# Reading an antibody interface with PemK

The target is the growth inhibitor PemK from Sphingomonas: MKRGDVVIAAARGQFTGKPRPYVVVQGDWTLELAATVTLCPITTDLFGIGRVRVPVAAAPGTGLQADSEVEIDRITTLRRSNVAQVVGALPDTVMRRINRSLKNWLDL

The starting antibody Fv, numbered sequentially along each chain: VH: EVQLQQSGAELVRAGSSVKMSCKASGYTFIRSTMNWVKQRPGQGLEWIGYINARSGKTKYNEKFKGKTTLTVDKSSSTAYMQLRSLTSEDSAVYFCARLAKDPGFPTFDYWGQGTTLTVSS VL: DISMTQGTSSLSARLGDRVTISCRASQDINNFLNWYQQKPDGTVSLLIYYASFLASGVPSRFSGSGSGTDYSLTISTLEQEDIATYFCQQGNSLPATFGGGTKLEIK

Backbone model:
Amino acid sequence: MKRGDVVIAAARGQFTGKPRPYVVVQGDWTLELAATVTLCPITTDLFGIGRVRVPVAAAPGTGLQADSEVEIDRITTLRRSNVAQVVGALPDTVMRRINRSLKNWLDL
Amino acid sequence: EVQLQQSGAELVRAGSSVKMSCKASGYTFIRSTMNWVKQRPGQGLEWIGYINARSGKTKYNEKFKGKTTLTVDKSSSTAYMQLRSLTSEDSAVYFCARLAKDPGFPTFDYWGQGTTLTVSS
Amino acid sequence: DISMTQGTSSLSARLGDRVTISCRASQDINNFLNWYQQKPDGTVSLLIYYASFLASGVPSRFSGSGSGTDYSLTISTLEQEDIATYFCQQGNSLPATFGGGTKLEIK
Repeated sequence: MKRGDVVIAAARGQFTGKPRPYVVVQGDWTLELAATVTLCPITTDLFGIGRVRVPVAAAPGTGLQADSEVEIDRITTLRRSNVAQVVGALPDTVMRRINRSLKNWLDL
Repeated sequence: EVQLQQSGAELVRAGSSVKMSCKASGYTFIRSTMNWVKQRPGQGLEWIGYINARSGKTKYNEKFKGKTTLTVDKSSSTAYMQLRSLTSEDSAVYFCARLAKDPGFPTFDYWGQGTTLTVSS
Repeated sequence: DISMTQGTSSLSARLGDRVTISCRASQDINNFLNWYQQKPDGTVSLLIYYASFLASGVPSRFSGSGSGTDYSLTISTLEQEDIATYFCQQGNSLPATFGGGTKLEIK
């Protein structure tokens, strides 16, 4: 598991978590050290607002089977045990847009 | 309330083309994709493809490339499917179906009532 | 393409019976498995998504289970309105593919 991977994970809840796709946004070297992983959700609810949403087209290799958006404003941290599987990775071009959007969202 | 209202039954000759419609209401049309599914008796259901209602971008099942054209009219919240070079194999019920938002993988939460196409020789 | 097999095309049961409909994928589909109900009038609705989660408004007598390649839909207590054809569908890979359907009848 590394930064830019698309994973299926469930947020912790009371015995139920609705599985859904996320992109890993945590730095690779920190992933080996922590029991948790920082992620952004990916949705097929196409809101279209660029500063908090980054579009991702359905493509082989991404693990996404429908046109989607990365939800920058819903960045979250989950236990690594909540990650069910890695299904693909986002291209560098998309990750660069995610990086810019995260910087803007977090005022960095 | 989400509704998908499809156009009426079609009886057409082999070799011709047909265009059917799917009018959406009860949600923001451009925020989802519209999917199309073919149902023949004894053959089950086949996914044809989808169209992104915002961008007009399509993705087709390879079996239907060249046969099918998907389009949208955003102003009327209507999706269209055109089938060309019709044969008896195209006789079926065709559904439009909305991509569900929650699961994050191809899941169709609302379906139209279906349009029956009969292709005569 | 991932093929989906429903081993039974038609199934008869009595009101109140527990009914189980099976579905098998040609490869691991990682719980990306949905169930749909098609009523006799042709109306299709989503019942179960991600193998085991009920869609909104679906009665609790419906449940889904399974993993890997083998999945099941269960109706705990069959009711008259459950007369329909039931389809499984995988969403793990495009093209999305459906099982052949299981027609459920009351005897």

All structures and binding changes here are computed predictions, unconfirmed by measurement.

## The light chain's CDR-L3

Light Leu94 rests against target Gln65. Could light Leu94→Val give the binder a tighter hold?

Result: No, a looser hold is predicted. The variant yields no reliable pose, so its contacts cannot explain why. The starting design remains the parent, the best design so far, on which each round builds.

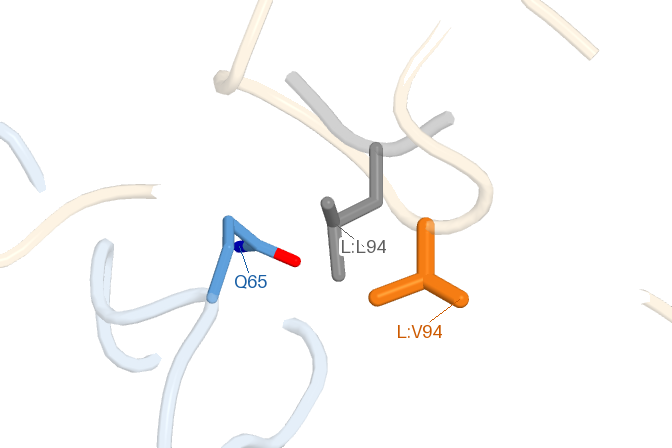
Light Leu94→Val, with the old side chain in gray, the new one in orange and target Gln65 in blue. The close-ups each come from a single predicted structure, whose polar contacts are dashed; some don't hold up in repeat predictions, and the text doesn't count them.

Is light Leu94→Lys, which puts a charge beside target Gln65, an upgrade over the parent?

Result: No, it is a predicted downgrade. Again the binder cannot be placed with confidence, leaving the cause uncertain.

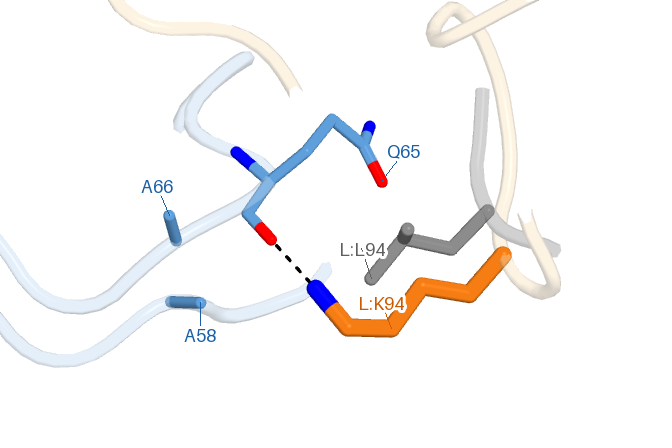
Light Leu94→Lys with target Ala58, Gln65 and Ala66.

Light Leu94→Thr offers target Gln65 a small polar neighbour. Is that a gain, a loss or neutral?

Result: Neutral in the prediction, so leucine stays. The threonine's backbone hydrogen-bonds to target Gln65, and heavy Tyr50 now meets target Asp67. These contacts may offset the lost packing, since similarly sized valine fares worse.

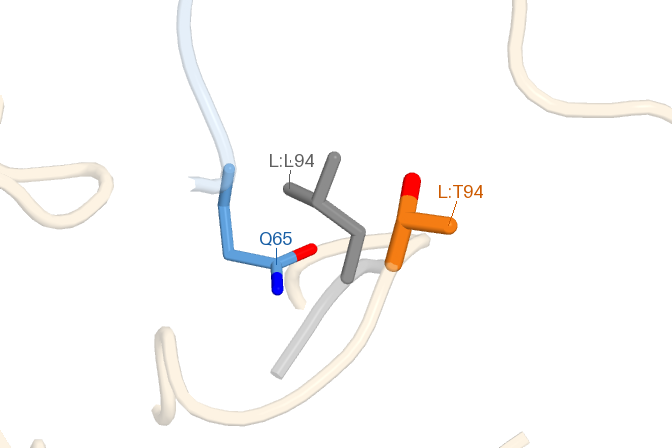
Light Leu94→Thr beside target Gln65.

Light Asn92 only grazes target Gln65. Would light Asn92→Lys hurt how the binder sticks?

Result: No, it is expected to help, and the mutation joins the parent. The lysine's backbone hydrogen-bonds to target Gln65, while light Phe53 loses contact with target Lys18. Because the new bond uses the backbone, the benefit may come from how the loop sits.

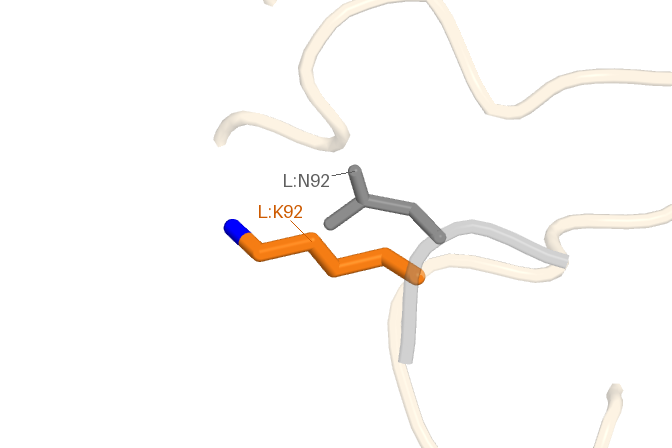
Light Asn92→Lys, with no target residue near enough to show.

## The light chain's CDR-L2 and CDR-L1

Light Phe53 lies against target Pro19. Weaker or stronger: the binder with light Phe53→Met?

Result: Neither, as modelled, and the parent stands. Methionine touches target Lys18 and Pro19. Elsewhere, heavy Tyr50 hydrogen-bonds to target Asp67 and heavy Leu99 meets target Ala66. The flexible side chain seems an adequate substitute for the ring, but the added contacts bring no clear advantage.

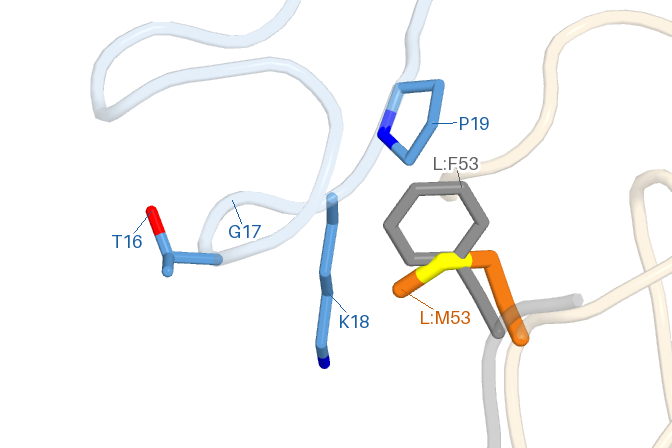
Light Phe53→Met with target Thr16, Gly17, Lys18 and Pro19.

Light Asn30 hydrogen-bonds through its backbone to target Gln85. Could light Asn30→Arg tighten the hold?

Result: Yes, a tighter hold is predicted, and the mutation is carried forward. Arginine keeps that bond and adds hydrogen bonds to target Gln85 and the backbone of target Val86. Its length and donor-rich tip probably let it reach more of this strand.

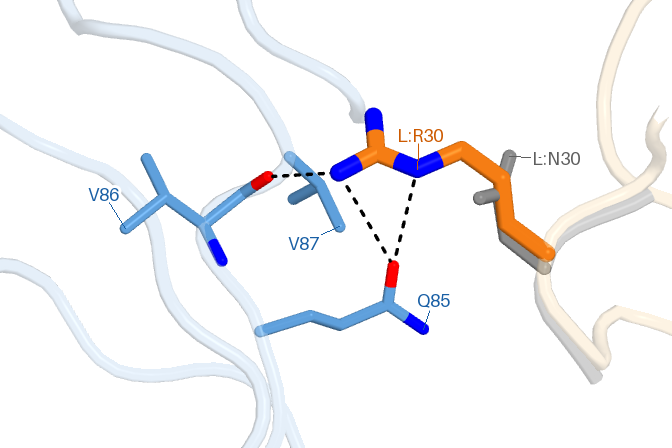
Light Asn30→Arg with target Gln85, Val86 and Val87.

Light Phe53 still leans on target Pro19. Is light Phe53→Leu an upgrade?

Result: No, it is a large predicted downgrade. Leucine also touches target Pro19, so the contacts do not explain the drop. Perhaps a flat ring or flexible methionine fits where a branched side chain sits poorly.

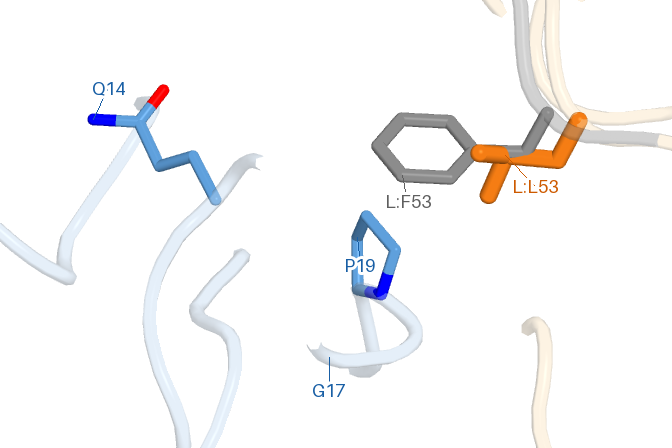
Light Phe53→Leu with target Gln14, Gly17 and Pro19.

## The heavy chain at target Asp45 and Leu46

Heavy Lys101 lies along target Asp45 and forms a salt bridge with it. Is heavy Lys101→Ser a gain, a loss or neutral?

Result: A computed loss. Serine still touches target Asp45, its backbone hydrogen-bonds to target Thr43 and Thr44, and light Phe53 regains target Lys18. The salt bridge is gone, however, and the new contacts apparently cannot replace it.

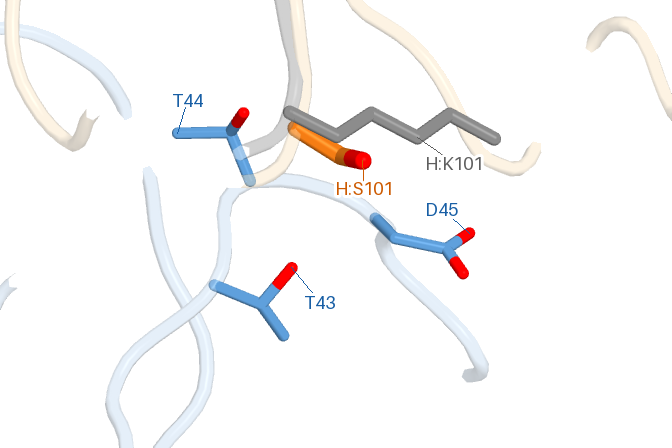
Heavy Lys101→Ser with target Thr43, Thr44 and Asp45.

Heavy Thr33 just brushes target Leu46. Would heavy Thr33→Lys hurt binding?

Result: Yes, it is predicted to hurt. Lysine finds no lasting partner on the target, and the binder adopts a different pose. A charge may be hard to accommodate beside the nonpolar leucine.

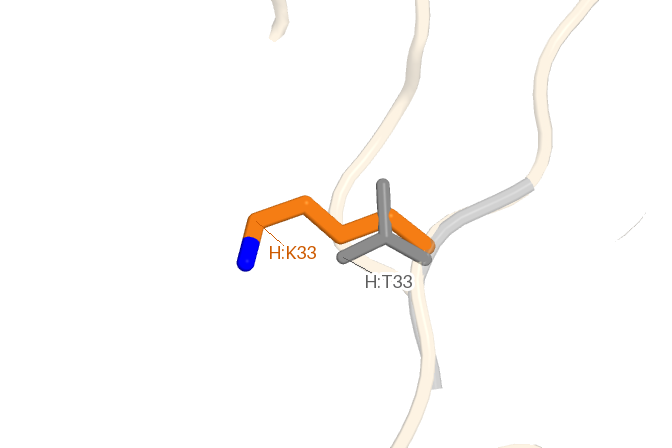
Heavy Thr33→Lys, with the old binder laid onto the new pose and no target residue near enough to show.

## The light chain at target Ile8 and Pro19

Light Tyr50 sits against target Ile8 and Pro19 and hydrogen-bonds to target Gln85. Weaker or stronger: the binder with light Tyr50→Glu?

Result: Much weaker, by prediction. No dependable pose emerges to inspect. Plausibly, glutamate both removes the ring's packing and brings a charge that prefers water to a nonpolar patch.

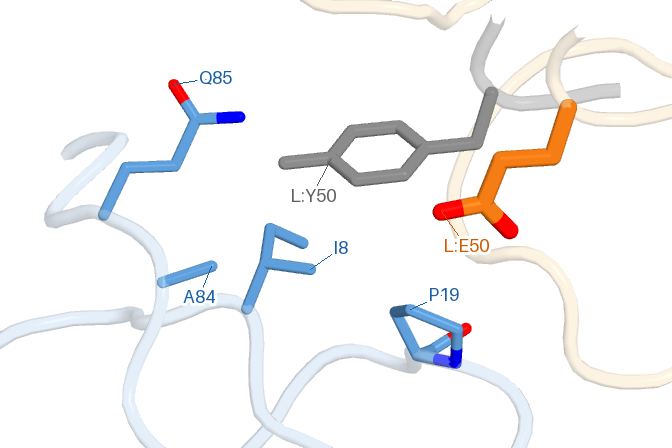
Light Tyr50→Glu with target Ile8, Pro19, Ala84 and Gln85.

## The heavy chain's CDR-H1 and CDR-H2

Heavy Thr33 has only its glancing contact with target Leu46. Could heavy Thr33→Tyr give a tighter hold?

Result: Yes, a far tighter hold is predicted, and this variant becomes the parent. Tyrosine nestles against target Thr44, Leu46 and Ala66 and hydrogen-bonds to the backbone of target Asp67. Heavy Tyr50 gains a hydrogen bond to the backbone of target Gln65, while heavy Asn52 loses its bond to target Asp67. The ring probably fills space between target loops that threonine leaves open and lysine cannot use.

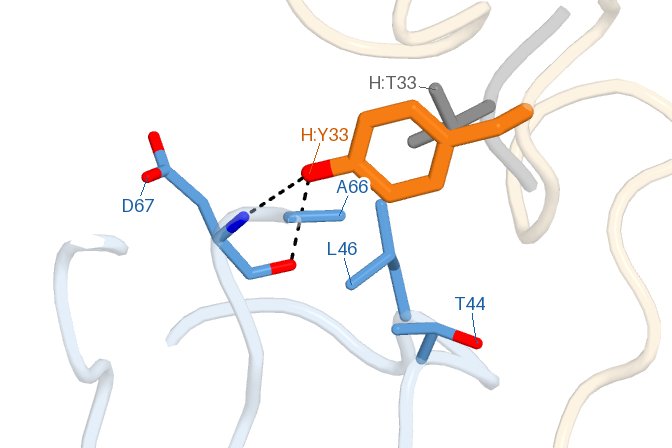
Heavy Thr33→Tyr with target Thr44, Leu46, Ala66 and Asp67.

Heavy Ile30 scarcely reaches target Leu46. Is heavy Ile30→Thr an upgrade over the parent?

Result: No, it is modelled as a sideways move and is not kept. Threonine is just as peripheral, which may explain the tolerance. Heavy Arg54 gains packing with target Leu46, and heavy Ala100 loses its backbone hydrogen bond to target Thr44.

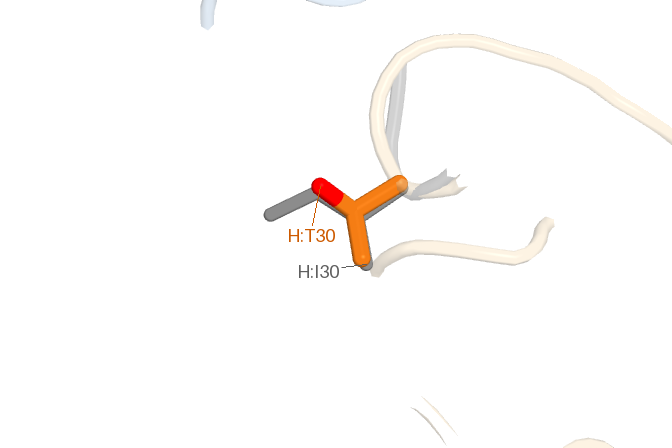
Heavy Ile30→Thr, with no target residue close enough to draw.

Heavy Lys57 forms a salt bridge with target Asp67. Is heavy Lys57→Gly a gain, a loss or neutral?

Result: Neutral, as computed, and lysine stays. Glycine makes no consistent target contact, and the heavy Ala100 bond to target Thr44 again disappears. This salt bridge may contribute little, as happens when pairing charges only just repays the cost of taking them from water.

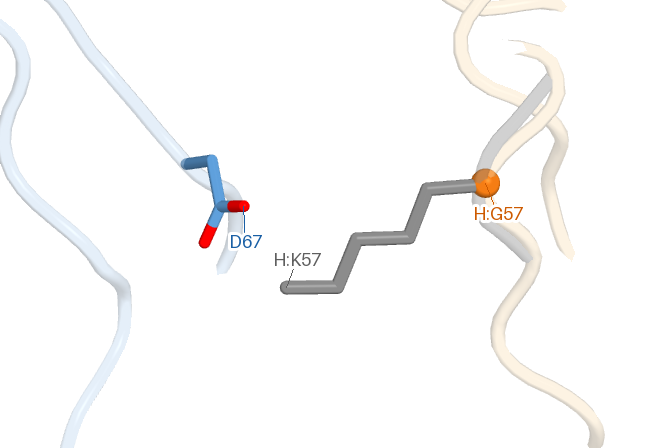
Heavy Lys57→Gly beside target Asp67.

Heavy Arg54 hydrogen-bonds to the backbone of target Leu46 and Phe47. Would heavy Arg54→Ile hurt how the binder sticks?

Result: Yes, it is expected to hurt. Isoleucine's side chain cannot donate hydrogen bonds and only skims target Leu46. The heavy Ala100 bond goes too, but it also vanishes in the preceding neutral rounds, so losing arginine's bonds is the likelier cause.

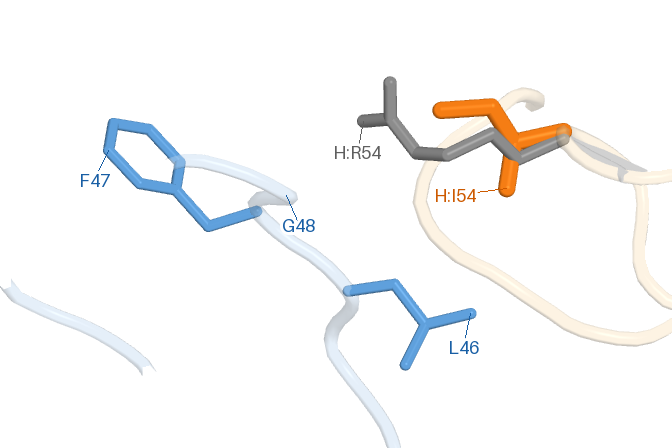
Heavy Arg54→Ile with target Leu46, Phe47 and Gly48.

## The heavy chain's CDR-H3

Heavy Gly104 lightly touches target Pro21 and Gly63. Weaker or stronger: the binder with heavy Gly104→Trp?

Result: Far weaker in the prediction. Tryptophan rests against target Pro21, a contact that does not itself explain the drop. The loop may need glycine's small size or backbone freedom.

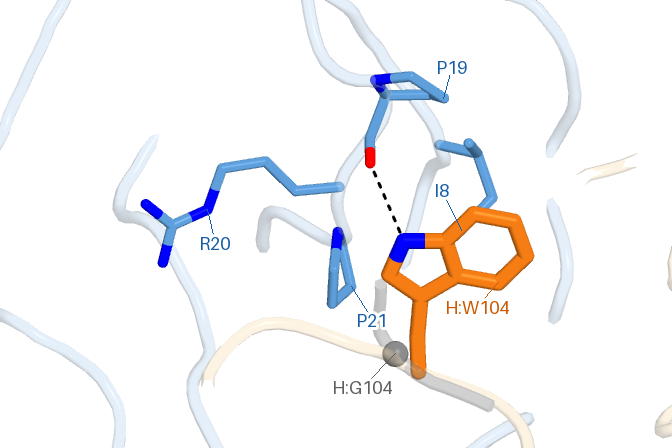
Heavy Gly104→Trp with target Ile8, Pro19, Arg20 and Pro21.

In the current parent, heavy Lys101 makes backbone hydrogen bonds to target Thr43 and Thr44, alongside its packing and salt bridge with target Asp45. Could heavy Lys101→Tyr tighten the hold?

Result: No, a looser hold is predicted. Tyrosine preserves the backbone bonds and lies against target Thr44 and Asp45, but forms no salt bridge. Serine shares that lack, suggesting that positive charge matters here.

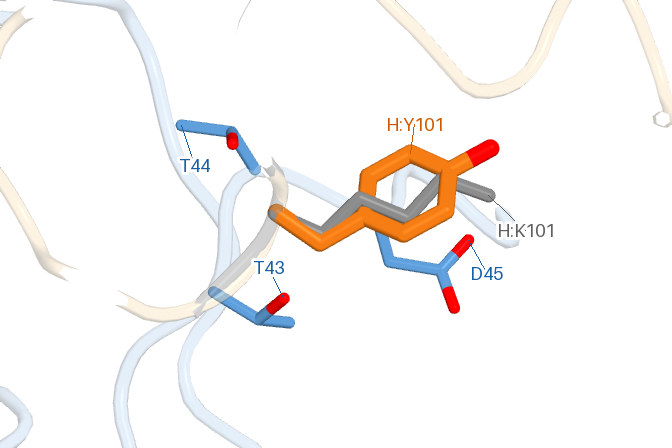
Heavy Lys101→Tyr with target Thr43, Thr44 and Asp45.

## The whole interface

The best design combines light Asn92→Lys, light Asn30→Arg and heavy Thr33→Tyr. It is predicted to bind far better than the starting design, and its interface is modelled with confidence.

Its sequence: VH: EVQLQQSGAELVRAGSSVKMSCKASGYTFIRSYMNWVKQRPGQGLEWIGYINARSGKTKYNEKFKGKTTLTVDKSSSTAYMQLRSLTSEDSAVYFCARLAKDPGFPTFDYWGQGTTLTVSS VL: DISMTQGTSSLSARLGDRVTISCRASQDIRNFLNWYQQKPDGTVSLLIYYASFLASGVPSRFSGSGSGTDYSLTISTLEQEDIATYFCQQGKSLPATFGGGTKLEIK

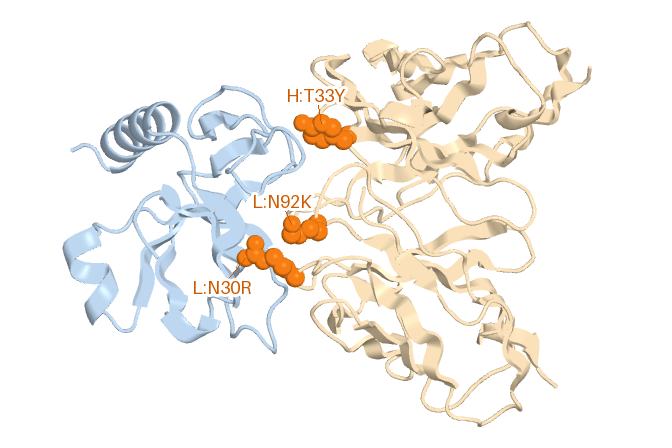
The final complex, with the target in pale blue, the binder in pale orange and side chains that differ from the start as orange spheres.

On the heavy chain, the predictions favor tyrosine at position 33, spanning target Thr44, Leu46 and Ala66. They also favor a positive side chain at 101 for target Asp45, a long hydrogen-bond donor at 54 for the target backbone, and glycine at 104. Heavy Arg31 and Asp102 form modelled salt bridges with target Asp45 and Arg20, respectively, though no round tests them. Heavy positions 30 and 57 tolerate the mutations tried.

On the light chain, the predictions favor arginine at 30 for target Gln85 and Val86, tyrosine at 50 over target Ile8 and Pro19, and phenylalanine or methionine at 53. Near target Gln65, they favor lysine at light 92 and leucine or threonine at light 94.

They weigh most strongly against glutamate at light 50, leucine at light 53 and tryptophan at heavy 104. They also discourage valine or lysine at light 94, lysine at heavy 33, and giving up the hydrogen bonds of heavy Arg54 or the charge of heavy Lys101.